Student: The target is endo alpha-1,4 polygalactosaminidase from Actinomycetes.

Target sequence: MRVGRSAVEADNPDSYTRSGGRLTESQALAFATLLTARAHRSGLAIGQKNGADLAAAGKRTVGFDFAVVEECQVYDECAAYTDVYGRQVYEIEYTDNGRSAYAEACAAQGRSISVTLRDRDVVPRGAAGYVNRHC

Starting minibinder: GRQFLVFEFDLDNNTVIITLYSGFDDETKEALKELVEELDGEVPGVSWKVDEDDDSLTITFVFKDDDDS

In silico complex, binder last:
Amino acid sequence: MRVGRSAVEADNPDSYTRSGGRLTESQALAFATLLTARAHRSGLAIGQKNGADLAAAGKRTVGFDFAVVEECQVYDECAAYTDVYGRQVYEIEYTDNGRSAYAEACAAQGRSISVTLRDRDVVPRGAAGYVNRHC
Amino acid sequence: GRQFLVFEFDLDNNTVIITLYSGFDDETKEALKELVEELDGEVPGVSWKVDEDDDSLTITFVFKDDDDS
């Protein structure tokens, strides 16, 4: 059953920070830790998507098994992930950043991690502009 | 296929996104639903929605803005 964009909720104020009601880094990590423990009890692997600044805590505290990372070559962030996750990094680069970024990513880390090049719009196979390559 | 979860932090939008990719089974879906129910009781002010298609099930958790109570 698919639920629309909003869900029924039981609204109770509580003890997490009241500084504008924003989700803090600490609260997000605690939530992720609970989820990861549950995933591992069910035999599932779980990884982080992006979040270079949180990679160390993600691996060591939360227990993420891998990282899926977008444009880390373009942002010069790939080492932030590979220093923590080793070979368990799955890098995605996009064509609209030029093909040199992908070529450089392949040369730099393509022998150790998965590096994929996709069109930005991720169109279906066969559609104009479709790109899906890996090194 | 292999069953795995991908967790994305979207702190600027008070949001966490969890995606279960291909090969998920009913036991795994029930485990995620139980987690959602548990969190709804333990982390007040969170809402969520589920989107399922042929290749994935995505749960989006939005943490409510503070009402300054």

None of these binders has been made or assayed, so every structure and binding effect is a prediction.

What does F7Y do?

Tutor: It comes out level with the parent, our starting design. On the binder's first strand, Phe7 lies against target Phe31, Ala32, Leu35 and Phe64. Tyrosine keeps these contacts and hydrogen-bonds to the backbone of target Ala28 and Ala32, but the pose shifts and binder Glu34 loses its salt bridge to target Arg38. Only a mutant that comes out ahead replaces the parent.

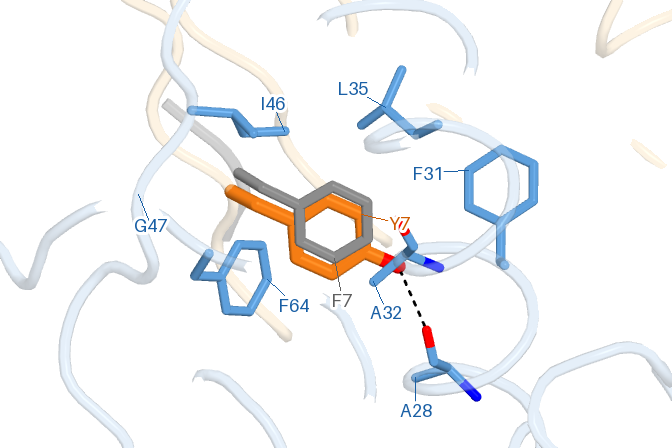
F7Y near target Ala28, Phe31 and Ala32, with the old side chain gray, the new one orange and target residues blue. Dashes in these pictures mark polar contacts in a single prediction; only those that persist from model to model count as bonds in the text.

Student: What about E34Q, in the binder's helix?

Tutor: The prediction is essentially unchanged. Neutral glutamine gives up the salt bridge to target Arg38 and finds no lasting partner, which suggests the bridge contributes little.

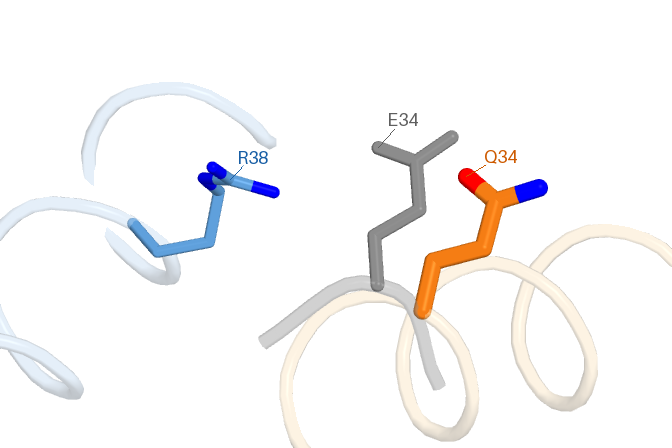
E34Q beside target Arg38.

Student: And L35F, next door?

Tutor: Another tie. Binder Leu35 touches target Leu34 and Leu35, whereas phenylalanine meets target Leu35 and Arg38, and the Glu34 bridge disappears. The larger ring seems merely to trade contacts.

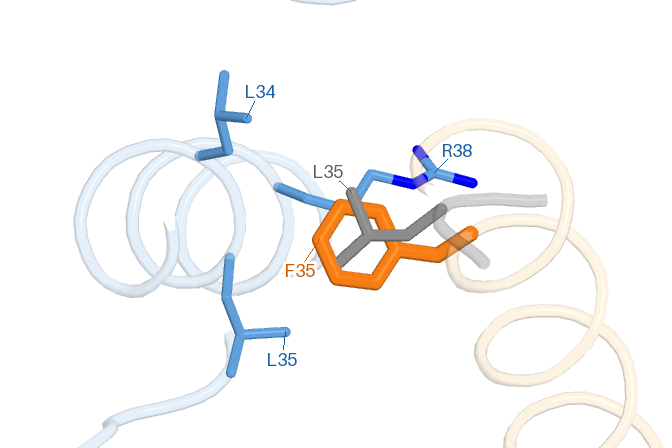
L35F with target Leu34, Leu35 and Arg38.

Student: How does L32R+K49H+F63A fare?

Tutor: It comes out behind in the prediction. Binder Arg32 and His49 hold no steady contact, and shrinking Phe63, on the fourth strand, exchanges target Leu23 for Gly21 and Arg22 as the pose moves. Losing that hydrophobic contact may matter, but no substitution is isolated.

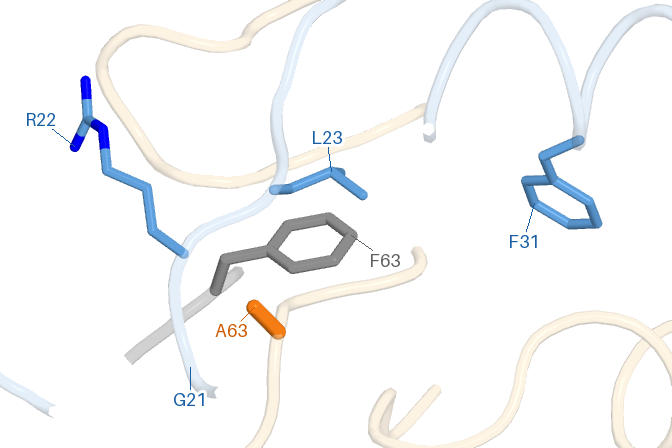
F63A near target Gly21, Arg22 and Leu23.

Student: What happens with D68H?

Tutor: It finishes about even. Neither aspartate nor histidine engages the target steadily from the binder's tail, although the pose shifts.

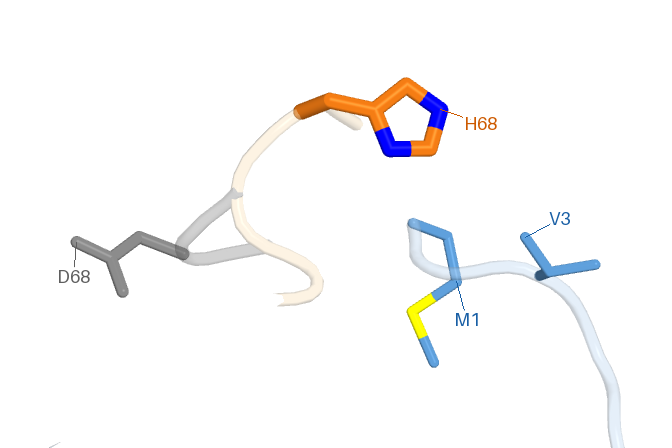
D68H near target Met1 and Val3, with the old binder laid onto the new pose.

Student: And a charge in the helix, L35E?

Tutor: Level again. Glutamate leaves target Leu34 and Leu35 for a salt bridge with Arg38, while binder Glu34 loses its own. Position 35 appears to tolerate quite different chemistry.

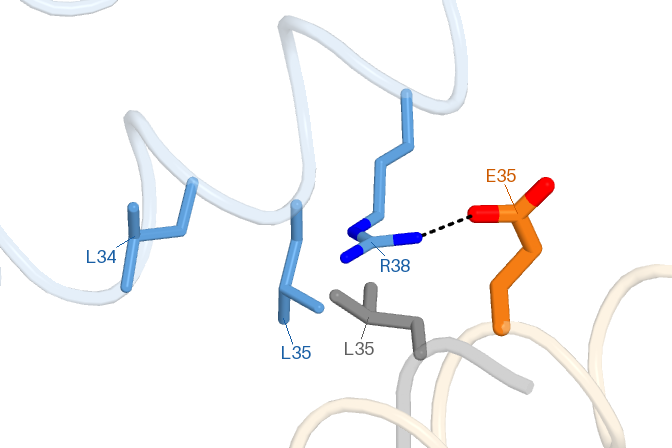
L35E with target Leu34, Leu35 and Arg38.

Student: What about D65S?

Tutor: The prediction hardly moves. This binder loop residue only grazes the target, at Gly20 as aspartate and Gly21 as serine, so its charge probably matters little.

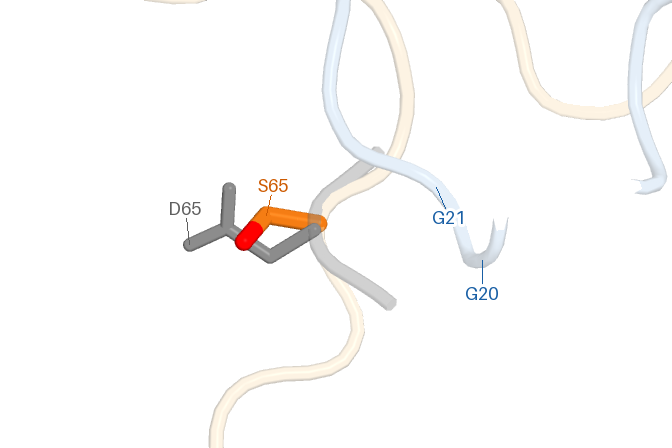
D65S beside target Gly20 and Gly21.

Student: How does L11F+N14D+V16M do?

Tutor: It comes out far ahead in the prediction and becomes the parent. In a binder loop, Leu11 touches target Leu23 and Glu25. With the pose shifted, the larger Phe11 also reaches Thr24, Ala28 and Leu54, and its backbone bonds to that of Gly21.

On the binder's second strand, Asn14 hydrogen-bonds to the backbone of target Leu23, and Asp14 extends this to Gly21 and Arg22. A carboxylate suits a loop's backbone NH groups. Met16, like valine, rests against target Phe31. A closer grip on the target loop plausibly explains the gain, though no single substitution can claim it.

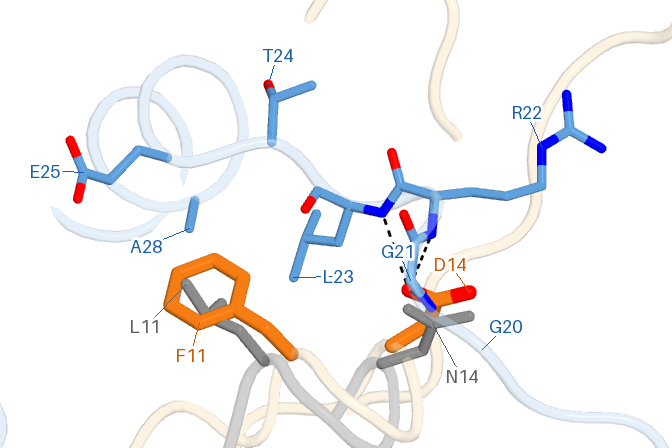
L11F+N14D along target Gly20 to Glu25 and Ala28.

Student: What does F7Y do on this parent?

Tutor: Here it falls far behind. The ring keeps its neighbours, and tyrosine adds hydrogen bonds to target Thr36, but binder Phe11 and Asp14 lose theirs to target Gly21. Accommodating the hydroxyl may disturb the grip on that loop.

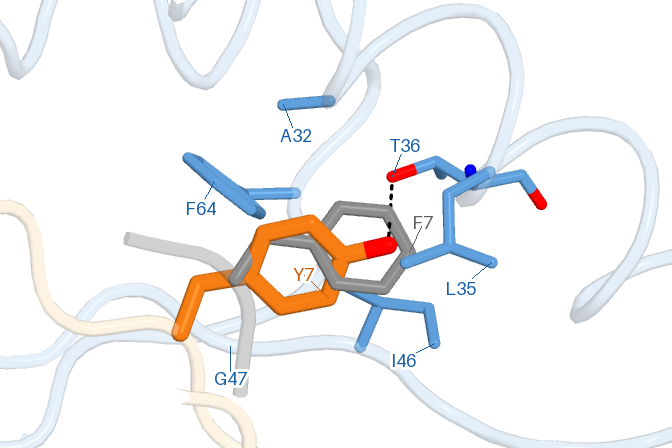
F7Y among target Ala32, Leu35, Thr36, Ile46 and Phe64.

Student: And L39V?

Tutor: The prediction puts it far behind. From the binder's helix, Leu39 covers target Leu34 and Leu35, while valine touches only Phe31. The shorter side chain probably fits this hydrophobic surface less well, and its beta branching is less suited to a helix.

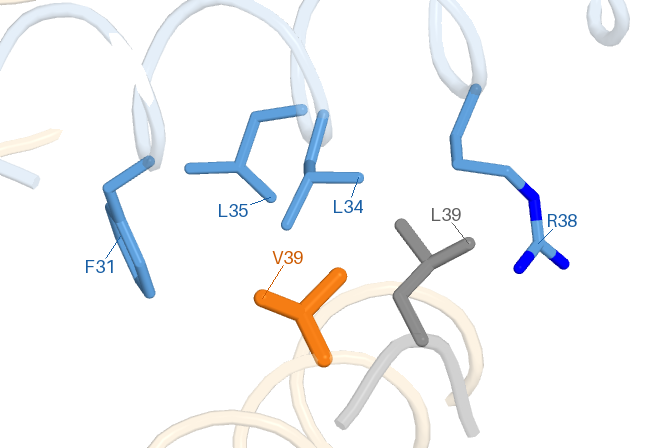
L39V facing target Phe31, Leu34 and Leu35.

Student: What about F4V+F7Y+L39V?

Tutor: That mutant comes out behind. Binder Val4 keeps target Phe66 but loses Ala45, Tyr7 bonds to target Thr36, and Val39 meets target Phe31, Leu34 and Arg38 while missing Leu35. The setback is smaller than with F7Y or L39V alone, so the effects do not simply add.

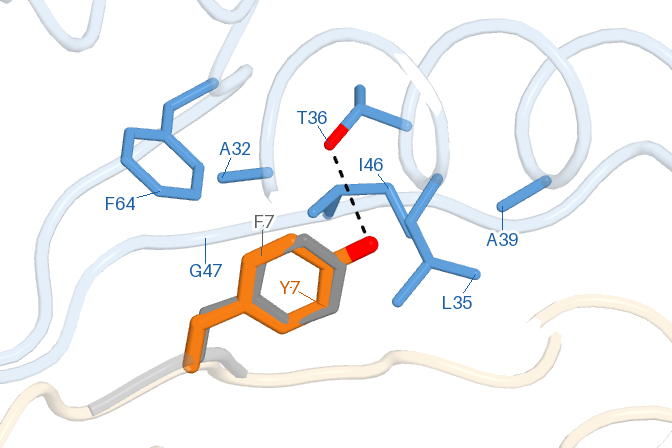
F7Y in the combined mutant, near target Leu35, Thr36 and Ile46.

Student: How does V46A fare?

Tutor: It lands far behind the parent. Val46, on the binder's third strand, touches target Gln27. Alanine loses that contact, the pose shifts, and binder Phe7 and Phe9 lose target Ile46 and Ala32 respectively. Valine may help seat the binder.

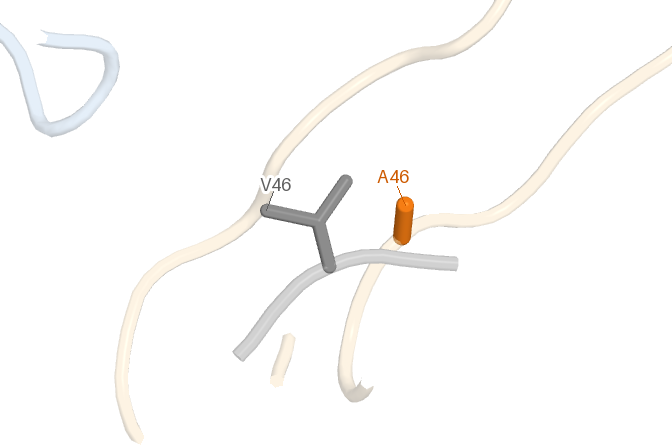
V46A, with the old binder laid onto the new pose.

Student: And V36I?

Tutor: Also far behind in the prediction. Binder Val36 nestles against target Phe31 and Leu35, but isoleucine holds neither. The binder moves, and its Phe11 loses the backbone bond to target Gly21. Perhaps this helix position has no room for an extra carbon.

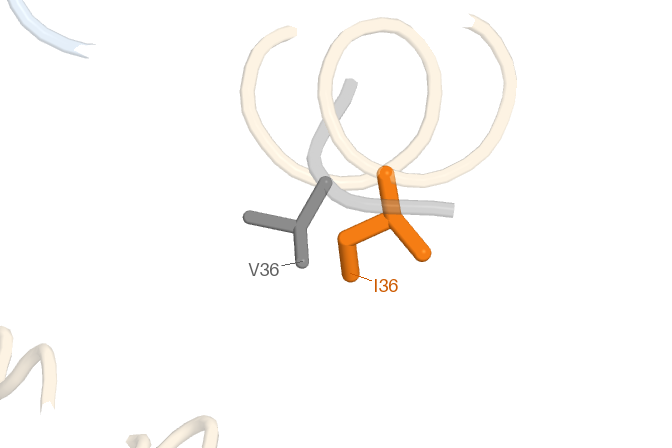
V36I, with the old binder laid onto the new pose.

Student: What does L5P do?

Tutor: It comes out far behind, and the binder cannot be placed reliably. Binder Leu5 touches target Leu44 and Ile46 and pairs its backbone with Ala45 and Gly47. Proline lacks the amide hydrogen and distorts strands, so it probably breaks that pairing.

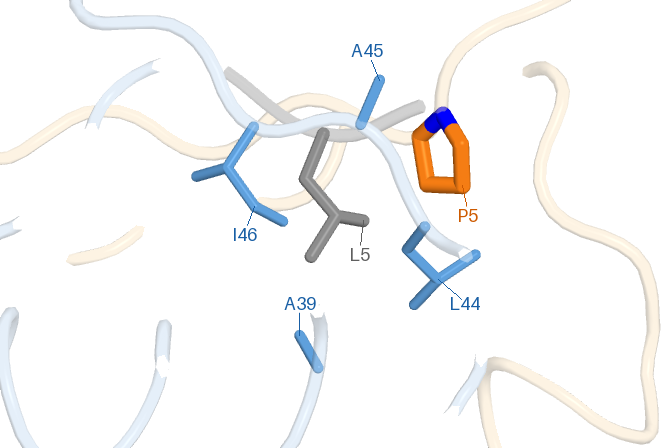
L5P near target Leu44, Ala45 and Ile46, with the mutant laid onto the parent's pose.

Student: What about F4V alone?

Tutor: This one comes out ahead in the prediction and is the new parent. Phe4 touches target Ala45 and Phe66, and valine keeps only Phe66. However, binder Gln3 gains a backbone bond to target Ala45, and binder Leu32 reaches target Leu35. Valine favors strands, which may help extend the pairing.

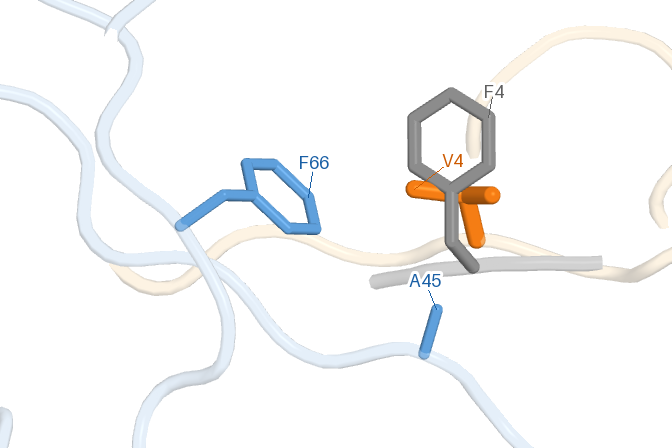
F4V beside target Ala45 and Phe66.

Student: And T15Q?

Tutor: It drops far behind. Thr15, on the binder's second strand, has no steady target partner, and glutamine only brushes target Leu23. Yet the pose shifts, binder Gln3 loses its backbone bond, and binder Val6 leaves target Gly47 and Gln48. The effect looks indirect, perhaps through threonine's preference for strands.

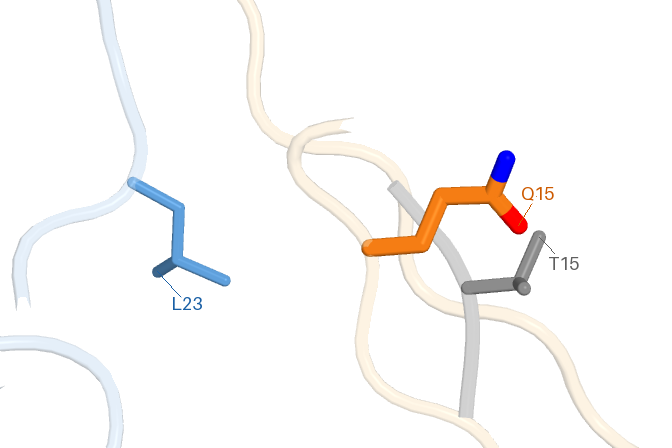
T15Q near target Leu23, with the old binder laid onto the new pose.

Student: How does L35I+L39V+D51E do?

Tutor: The prediction places it behind the parent. Binder Ile35 keeps leucine's partners, position 51 stays off the interface, and Val39 trades target Leu35 for Arg38. Binder Glu38 gains a salt bridge to that arginine. The result fits the earlier L39V mutants, although the other substitutions may contribute.

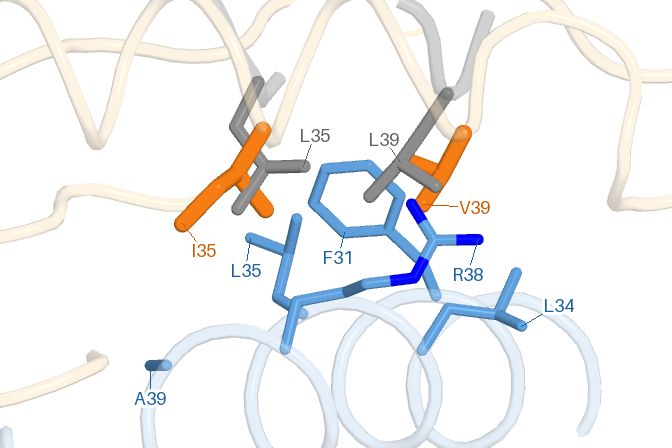
L35I+L39V facing target Leu34, Leu35 and Arg38.

Student: What does F7Y do now that the parent carries Val4?

Tutor: It comes out level and is not kept. Tyrosine retains the ring's contacts and again bonds to target Thr36, this time without losses at the target loop. The contacts do not explain why the two parents respond so differently.

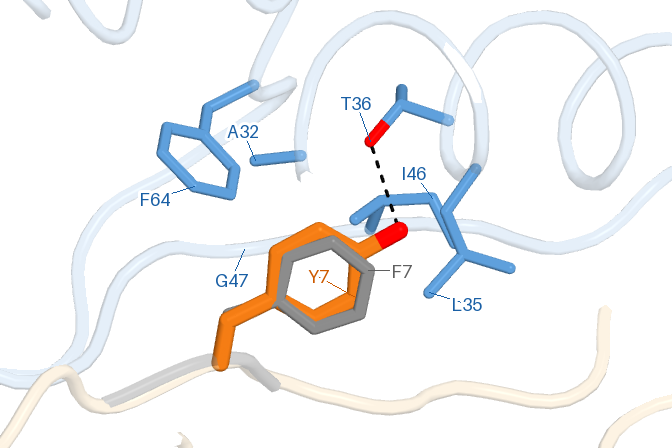
F7Y on the Val4 parent, among target Ala32, Thr36, Ile46 and Phe64.

Student: Which design is best overall?

Tutor: F4V+L11F+N14D+V16M, which comes out far ahead of the start in the prediction, with a confidently modelled interface.

Final sequence: GRQVLVFEFDFDNDTMIITLYSGFDDETKEALKELVEELDGEVPGVSWKVDEDDDSLTITFVFKDDDDS

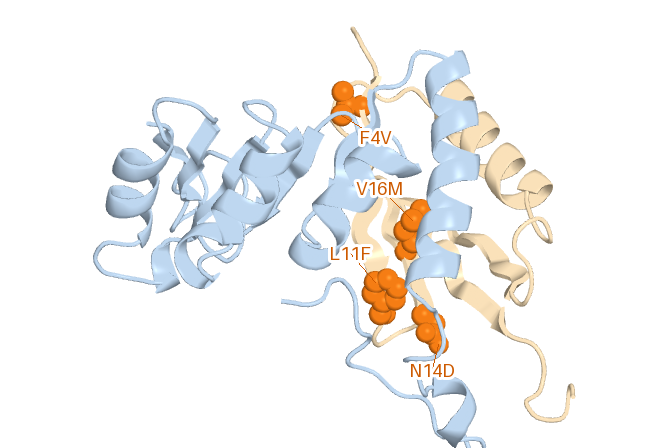
The final complex, with the target pale blue, the binder pale orange and the substituted side chains as orange spheres.

Student: So what does this target want from a binder?

Tutor: The predictions favor a strand whose backbone pairs with target Ala45, Gly47 and Lys49 through binder positions 3, 5 and 7. Valine suits position 4, and Phe7 occupies the hydrophobic patch of target Ala32, Leu35, Ile46 and Phe64.

They also favor aromatic Phe11 and the carboxylate of Asp14 along the target loop around Gly21 to Leu23, in combination with Met16 against target Phe31. Binder Val36, Leu39 and Val46 meet the target helix, where hydrophobic side chains of just those sizes fare best among the ones tried. Binder positions 34, 35, 65 and 68 look tolerant.

The predictions argue against proline at binder position 5, glutamine at 15, isoleucine at 36, valine at 39 and alanine at 46. Tyrosine at 7 adds hydrogen bonding but never improves predicted binding.